# Shaping a minibinder against a SnoaL-like domain

Let's begin on the surface that the binder covers. Our target is a SnoaL-like domain protein from Planctomycetota, and the patch runs along a helix, across neighbouring strands and onto a loop. The helix offers acidic and polar side chains around a small alanine. The loop presents a phenylalanine beside an aspartate.

Here is the target: MKQYQFIDGLSPAIDTMVTKNVIDFLDEDCILQPGNATPVRGHAAITEVFDNLYAQIQSIKHNIIDDFAVNNSAVYRGTVTYKRFDGSLLTVPFCDVFKIKNNLISEYNIYIDWHQLFVA

And here is our starting binder, 90 residues in three helices: NKKKEAAEELEKYASEFLRILSELIEAAKKKGGSPSYIEFLQNLKNNVEYAVKKLLSGDVSEEELREAAEAFKNATKRQKRMLKKVEKKN

This is the structural model for those sequences.
Amino acid sequence: MKQYQFIDGLSPAIDTMVTKNVIDFLDEDCILQPGNATPVRGHAAITEVFDNLYAQIQSIKHNIIDDFAVNNSAVYRGTVTYKRFDGSLLTVPFCDVFKIKNNLISEYNIYIDWHQLFVA
Amino acid sequence: NKKKEAAEELEKYASEFLRILSELIEAAKKKGGSPSYIEFLQNLKNNVEYAVKKLLSGDVSEEELREAAEAFKNATKRQKRMLKKVEKKN
């Protein structure tokens, strides 16, 4: 049984598009690295990042392909499909690297190329 | 006509979303929000207006119209929270 198994629930939580469901996985001082953007710290700032993402899309769906651990990091990779408000779809690969503190995520590092989502 | 009803539902909830988004843009301007954030909100407004026109003029199913309507209904709830946060800034 993998010690980071609670993270299996994160992608379904993100896919609900209810930001609180995501925040509940995160330590109160969690640092989010959202792709190449400036990292943010804490529940309030991270809530803004997810609220802004959700404002731009109709739906989101993760498909997890692999997960594993290396040293003190858990890694989840797969694809994510976004549905824009006009009904068009975009599927891109992603990789997340996590650190864990007290059964909560303390570092949430998202490696993804979002540019196609924001370009028609 | 169920497709017509779904289109009316979409217009209803998209109009409410756009109304709240316009309030958010104005609140952000008044509270000295960053120019890049205001530009993001303005681009979002334009993109949503275009998306609604495309859905209403396109050959989309009743189900697709209802799904879009539900998405706007839920997006408005998030938008209202963002508006309240901006209005609380000193």
């Amino acid at each position: 049984m993998k010690q980071y198994q609670f993270i299996d629930g994160l992608s379904p939580a993100i896919d609900t598009m209810v930001t609180k469901n995501v925040i509940d996985f995160l330590d109160e001082d969690c640092i989010l690295q959202p792709g190449n953007a400036t990292p943010v710290r804490g529940h309030a700032a991270i809530t803004e990042v997810f609220d802004n993402l959700y404002a731009q899309i109709q739906s989101i769906k993760h498909n997890i392909i692999d997960d594993f651990a290396v040293n003190n990091s858990a890694v989840y990779r797969g694809t994510v499909t976004y549905k824009r408000f006009d009904g068009s779809l975009l599927t891109v690969p992603f990789c997340d690297v996590f650190k864990i503190k007290n059964n909560l995520i303390s570092e949430y590092n998202i490696y993804i190329d979002w540019h196609q989502l924001f370009v028609a | 006509n169920k497709k017509k009803e779904a289109a009316e539902e979409l217009e209803k909830y998209a109009s409410e979303f756009l109304r709240i988004l316009s309030e958010l843009i104005e609140a952000a301007k008044k509270k000295g929000g960053s120019p890049s954030y205001i530009e993001f909100l303005q681009n979002l407004k334009n993109n949503v207006e275009y998306a609604v026109k495309k859905l209403l003029s396109g050959d989309v199913s009743e189900e697709e119209l209802r799904e879009a309507a539900e998405a706007f209904k839920n997006a408005t709830k998030r938008q209202k929270r963002m508006l309240k946060k901006v209005e609380k800034k000193n």

Every structure I describe, and every rise, fall or tie in binding, is a computational estimate rather than a measurement.

On the binder's second helix, Phe40 lies against the target's Asn52 and Gln56, and Leu44 against its Ala55. Binder residues Val48, Ala51, Lys54 and Leu55 gather around the target's loop at Phe85 and Asp86. From the third helix, Glu67 pairs with the target's Lys83, Ala71 meets its Gln58, and Phe72 its Phe85. Further along, Arg78 reaches the target's Met17 backbone and Tyr54, while Arg81 and Met82 engage its Asp51.

We compare each mutant with the best design so far, which I call the reference. All replacements are in the binder.

## Alanine 51 to leucine, leucine 55 to tyrosine, phenylalanine 72 to leucine

The predicted binding call for these three replacements is a loss. The original side chains all rest on the target's Phe85 or Asp86, and the mutant cannot be placed reliably. Enlarging two and shrinking the third may spoil the fit around that loop. We keep the starting design.

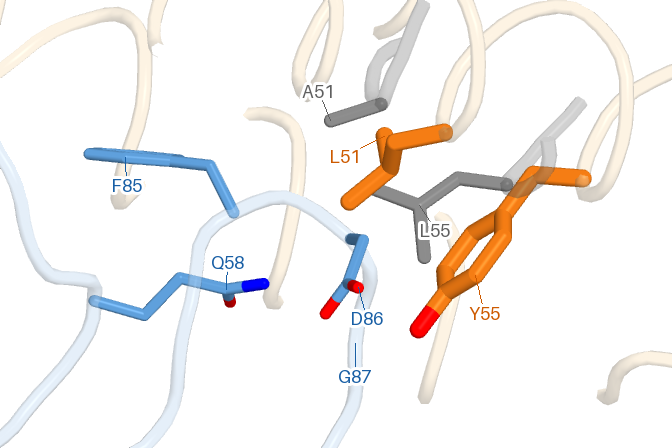
Alanine 51 to leucine and leucine 55 to tyrosine, with old side chains gray, new ones orange, and target residues, including Phe85 and Asp86, blue. The close-ups each come from a single predicted structure, whose polar contacts are dashed; the text follows the consensus of the predictions, so the two can differ.

## Glutamine 79 to methionine

Predicted binding after glutamine 79 to methionine is far better than that of the reference. Both side chains, on the third helix, only graze the target's Ala55, so the contacts don't explain the gain. Perhaps a nonpolar side chain sits more comfortably than an amide near that methyl group. This mutant becomes the reference.

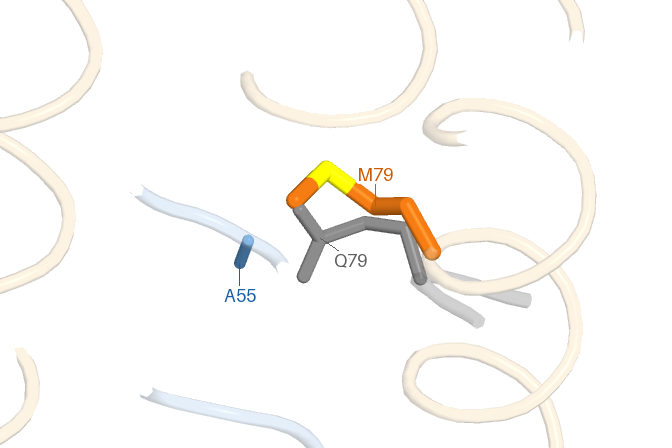
Glutamine 79 to methionine, beside the target's Ala55.

## Alanine 7 to lysine

Once alanine 7 becomes lysine, the modelled interaction is essentially preserved. Neither residue at this first-helix position keeps hold of the target, so the added charge presumably finds no partner there. We stay with alanine.

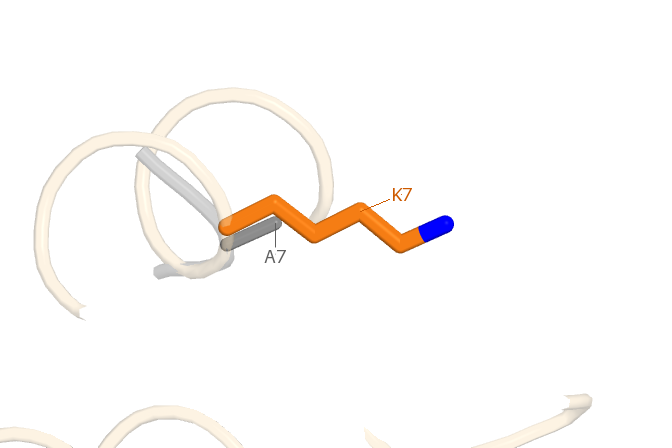
Alanine 7 to lysine, with no target residue close enough to draw.

## Valine 48 to alanine, lysine 54 to glutamine, lysine 85 to methionine

The binder takes these three replacements, and what follows is a large predicted impairment. Position 48 lets go of the target's Phe85, position 54 loses its packing and salt bridge with the target's Asp86, and position 85 no longer brushes the target's Thr47 and Asp51.

Elsewhere, binder Ala71 picks up the target's Phe85, and binder Arg81 gains a salt bridge to its Asp51, apparently without compensating. Lost nonpolar cover and lost positive charge could both contribute. The reference stands.

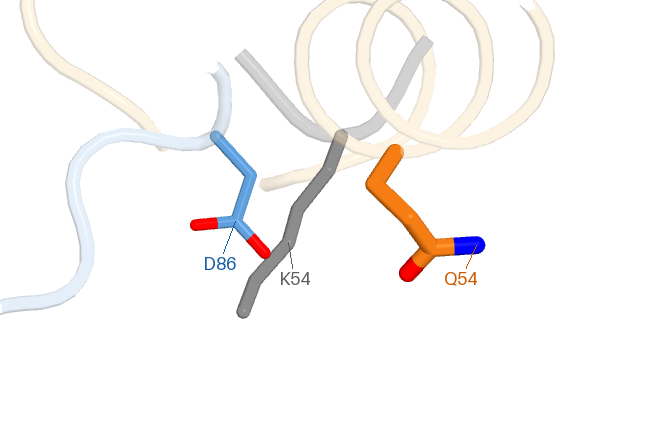
Lysine 54 to glutamine, beside the target's Asp86.

## Arginine 78 to glutamate

The arginine 78 to glutamate mutant shows a large loss of predicted affinity. In the reference, this third-helix arginine lies against the target's Tyr54; with glutamate, no dependable bound arrangement emerges. A shorter, negative side chain probably gives up that packing and may be repelled by the target's nearby Asp51. Arginine stays.

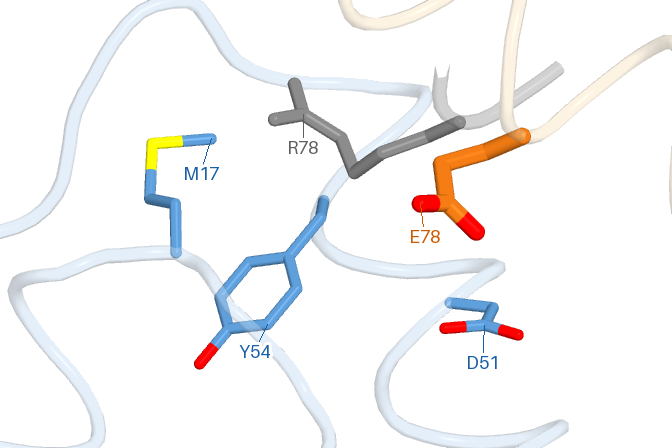
Arginine 78 to glutamate, with the target's Met17, Asp51 and Tyr54.

## Tyrosine 37 to histidine, alanine 68 to tyrosine, arginine 78 to asparagine

Relative to the reference, this set makes the computed interaction far weaker. Beforehand, Tyr37 skims the target's Asn52, Ala68 skims its Gln58, and Arg78 leans on its Tyr54. Afterwards, the binder's position is uncertain. Removing Arg78 again accompanies a large loss, although new bulk at 68 could also be responsible. We keep none of them.

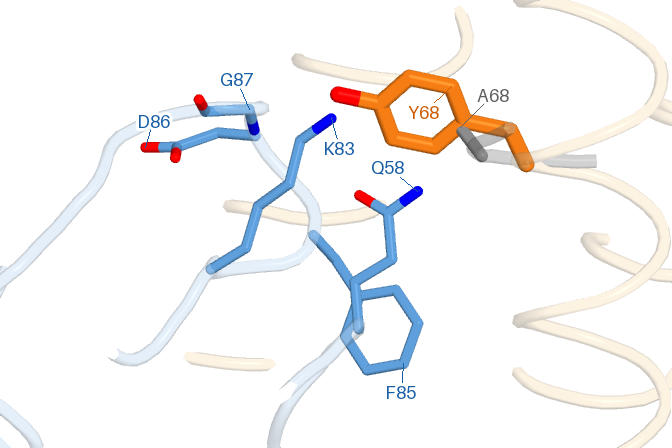
Alanine 68 to tyrosine, near the target's Gln58, Lys83 and Phe85.

## Phenylalanine 40 to histidine, leucine 44 to tyrosine, lysine 85 to alanine

The call here is a large loss in predicted binding. In the reference, Phe40 and Leu44 cover the target's helix at Asn52, Ala55 and Gln56, while Lys85 lightly touches its Thr47 and Asp51. The mutant gives no trustworthy contacts to compare. Histidine may be too polar, or tyrosine too large, but we cannot separate the three effects. The reference is unchanged.

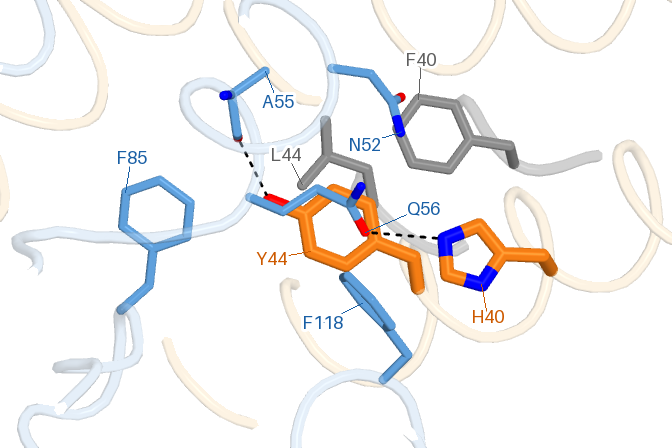
Leucine 44 to tyrosine and phenylalanine 40 to histidine, facing the target's Asn52, Ala55 and Gln56.

## Asparagine 47 to arginine, methionine 82 to arginine, lysine 85 to arginine

With these three arginines, binding is expected to be better than the reference's. Position 47, on the second helix, goes from having no lasting partner to hydrogen bonding with the target's Gln56. On the third helix, Met82 simply rests on the target's Asp51. Arg82 keeps that packing and adds a salt bridge to the target's Glu48, plus hydrogen bonds to its Asn52 and Asp51 backbone.

Arg85 turns a glancing contact into a salt bridge with that same aspartate, and binder Arg78 gains a hydrogen bond to the target's Tyr54 backbone. Arginine offers reach, positive charge and several hydrogen-bond donors, which plausibly suits this acidic helix. All three go into the new reference.

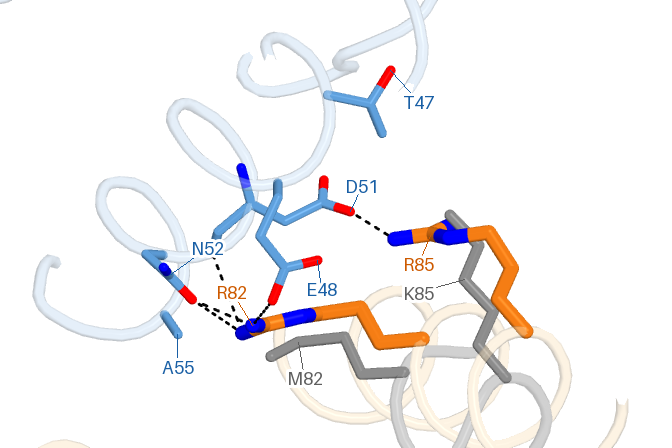
Methionine 82 to arginine and lysine 85 to arginine, with the target's Glu48, Asp51 and Asn52.

## Alanine 71 to serine, phenylalanine 72 to leucine, arginine 82 to tyrosine

Once these replacements are made, the predicted interaction is severely undermined. The reference has Ala71 on the target's Gln58, Phe72 on its Phe85, and Arg82 linking its Glu48, Asp51 and Asn52. The mutant has no convincing placement. Tyrosine cannot supply a salt bridge, and leucine at 72 now appears in two losses, though never alone. We set this mutant aside.

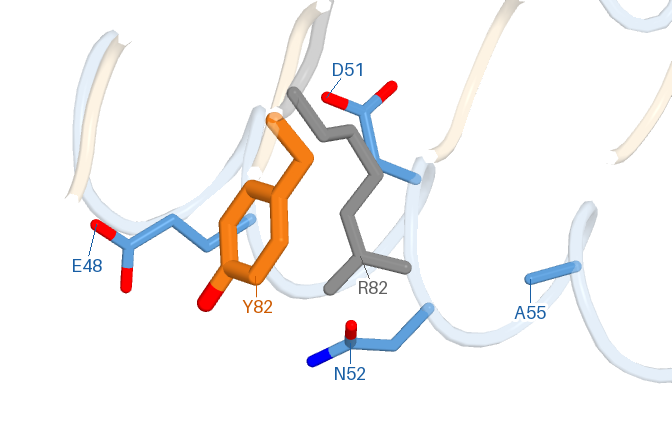
Arginine 82 to tyrosine, near the target's Glu48, Asp51 and Asn52.

## Arginine 47 to asparagine

The binder is changed by returning arginine 47 to asparagine, with no net effect on predicted binding. The hydrogen bond to the target's Gln56 disappears at little apparent cost. That suggests the gain from the three arginines comes mainly from position 82, position 85 or both. The reference retains Arg47.

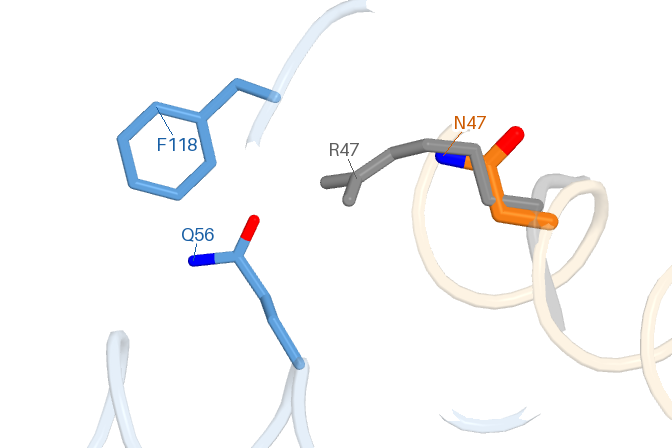
Arginine 47 to asparagine, with the target's Gln56 and Phe118.

## Leucine 55 to serine, glutamate 67 to arginine, alanine 75 to proline

For this mutant, predicted affinity falls steeply. Originally, Leu55 sits against the target's Asp86, Glu67 forms a salt bridge with its Lys83, and Ala75 just reaches its Phe85. The new contacts cannot be assigned with confidence. Serine offers less packing, arginine could repel the lysine, and proline may disrupt the third helix. None is carried forward.

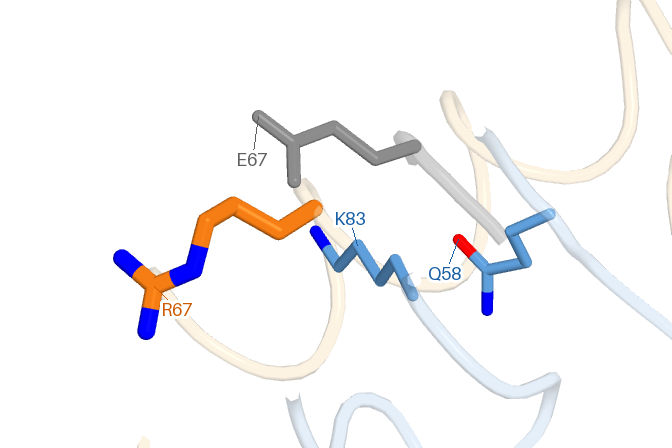
Glutamate 67 to arginine, beside the target's Gln58 and Lys83.

## Tyrosine 37 to glutamine, leucine 44 to arginine, glutamate 67 to threonine

Compared with the reference, these replacements make the modelled interaction much weaker. Before them, Tyr37 grazes the target's Glu48 and Asn52, Leu44 covers its Ala55 and Gln56, and Glu67 pairs with its Lys83. After them, we have no reliable complex. Burying a charge at 44 and losing the salt bridge at 67 are both plausible costs. We keep the reference.

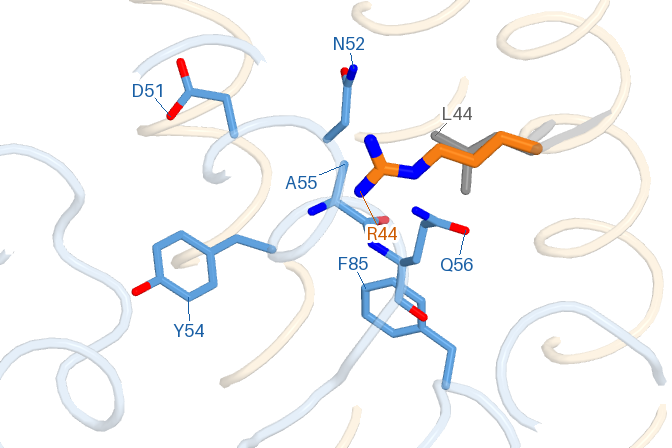
Leucine 44 to arginine, laid onto the earlier design's pose, near the target's Asn52, Ala55 and Gln56.

## Arginine 85 to glutamate

The computed binding call for arginine 85 to glutamate is a loss. Arginine forms a salt bridge with the target's Asp51, whereas glutamate finds no stable contact. Because this replacement comes alone, we have more direct reason to infer that charge matters at 85. We hold on to arginine.

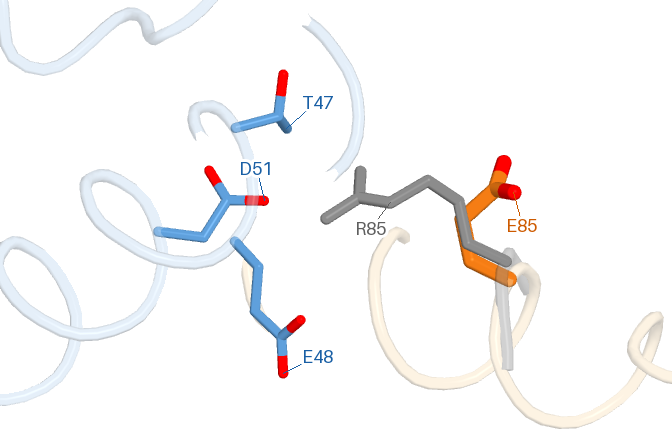
Arginine 85 to glutamate, with the target's Thr47, Glu48 and Asp51.

## Phenylalanine 17 to tyrosine, isoleucine 25 to glutamate, asparagine 46 to lysine

Binding after these replacements is predicted to improve on the reference. From the first helix, Phe17 only brushes the target's Ala55. Tyr17, with its added hydroxyl, hydrogen bonds to that residue's backbone and also nestles against the target's Phe85. Meanwhile, binder Arg78 loses its packing against the target's Tyr54.

Positions 25 and 46 have no persistent target contact before or after, so tyrosine is the likeliest contributor, though it is not tested alone. All three enter the reference.

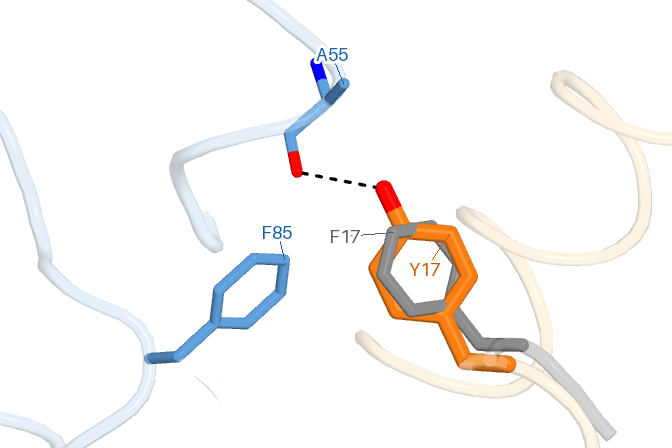
Phenylalanine 17 to tyrosine, with the target's Ala55 and Phe85.

## Arginine 19 to lysine, lysine 45 to methionine, glutamate 64 to aspartate

With these replacements in place, the expected interaction holds about level. There is one on each helix, and neither old nor new side chains engage the target steadily. Two also conserve their charge. The reference stays as it is.

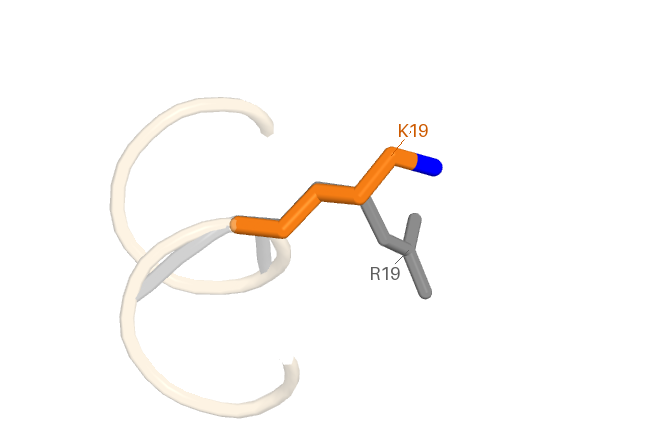
Arginine 19 to lysine, with no target residue within drawing range.

## Glutamate 16 to glutamine, arginine 19 to lysine, proline 35 to glutamine

The binder changes at these three places, and predicted binding shows no net effect. Positions 16 and 19 on the first helix, and 35 on the second, lack a regular target partner in either version, which probably explains the tolerance. We adopt none of them.

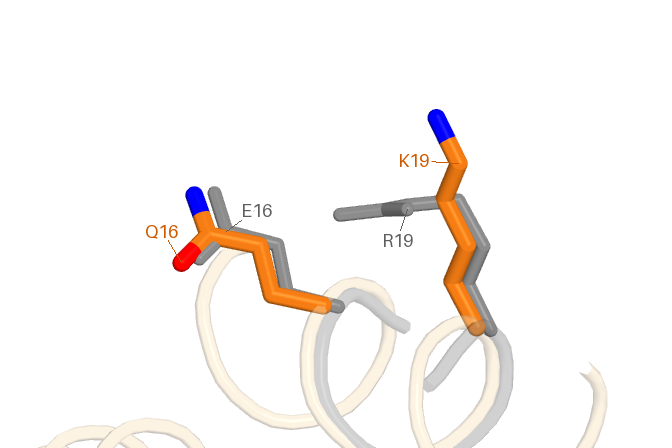
Glutamate 16 to glutamine and arginine 19 to lysine, with no target residue near enough to show.

## Glutamate 11 to lysine

The glutamate 11 to lysine mutant comes out at about parity in predicted affinity. Neither side chain makes sustained contact with the target. Reversing a charge seems to matter little here on the first helix, unlike at binder positions 78 and 85. Glutamate remains.

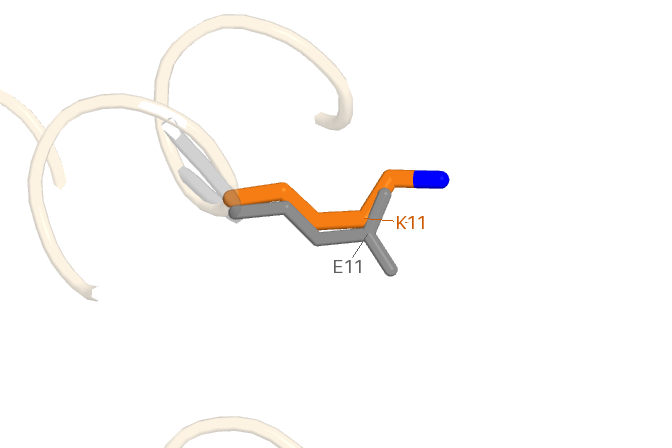
Glutamate 11 to lysine, too far from the target for its residues to be drawn.

## Leucine 10 to valine, glutamine 42 to glutamate, glutamate 64 to aspartate

Relative to the reference, this set leaves the predicted interaction neither stronger nor weaker. Positions 10 and 42 remain out of steady contact, while Asp64 now just reaches the target's Lys83. Binder Tyr50 gains packing against the target's Ala120, and the target's Phe85 exchanges binder Val48 for Ala71. These shifts may offset one another, and we keep the reference.

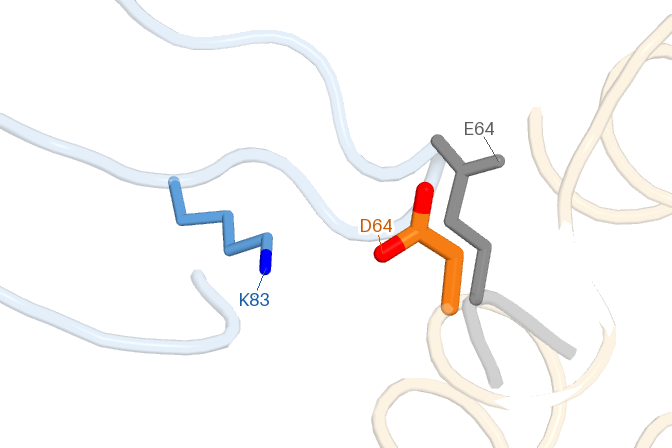
Glutamate 64 to aspartate, beside the target's Lys83.

## Arginine 19 to alanine, valine 86 to isoleucine, lysine 89 to leucine

The predicted binding call for these replacements is essentially no change. Position 19 on the first helix, and 86 and 89 at the end of the third, hold no target contact before or after. Binder Arg85 adds a salt bridge to the target's Glu48, without evident benefit. The reference stands.

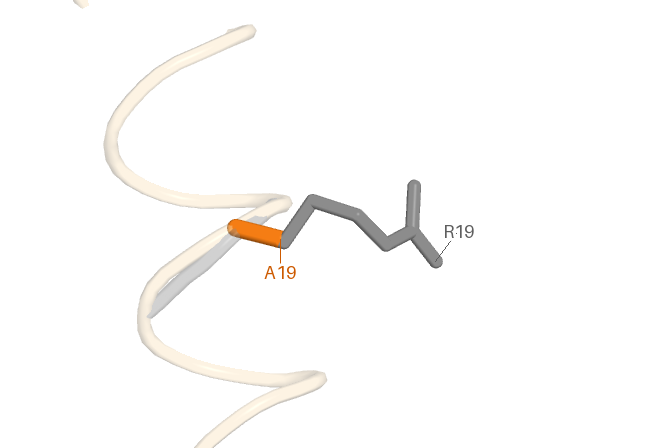
Arginine 19 to alanine, with no target residue close enough to appear.

## What this target wants from a binder

The best design overall carries Met79, then Arg47, Arg82 and Arg85, then Tyr17, Glu25 and Lys46. It is predicted to bind far better than the start, and its interface is modelled with confidence.

Here is its sequence: NKKKEAAEELEKYASEYLRILSELEEAAKKKGGSPSYIEFLQNLKKRVEYAVKKLLSGDVSEEELREAAEAFKNATKRMKRRLKRVEKKN

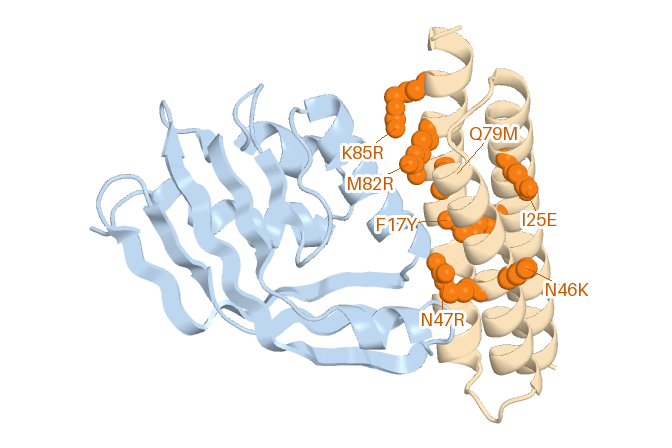
The whole final complex, with the target pale blue, the binder pale orange, and side chains that differ from the start as orange spheres.

So what do the predictions favor? Opposite the target's Glu48 and Asp51, they favor long, positive side chains, here arginines at binder positions 82 and 85, with Arg78 reaching the target's Tyr54 backbone. Around the target's Ala55, they favor nonpolar ones: Phe40, Leu44 and Met79, the only replacement to give a large gain by itself. Tyrosine at binder position 17 probably helps by linking that alanine's backbone with the target's Phe85.

Around the target's loop, they favor keeping the binder's hydrophobic Val48, Ala51, Leu55 and Phe72, with small Ala71 against the target's Gln58. Lys54 complements the target's Asp86, and Glu67 its Lys83. That evidence comes from grouped replacements, so each position's share is uncertain.

Positions away from the interface tolerate the changes tried, and the hydrogen bond from Arg47 looks dispensable. The predictions argue against resizing the packed side chains, breaking the salt bridges or putting proline inside the third helix, and most directly against negative charge at binder positions 78 and 85.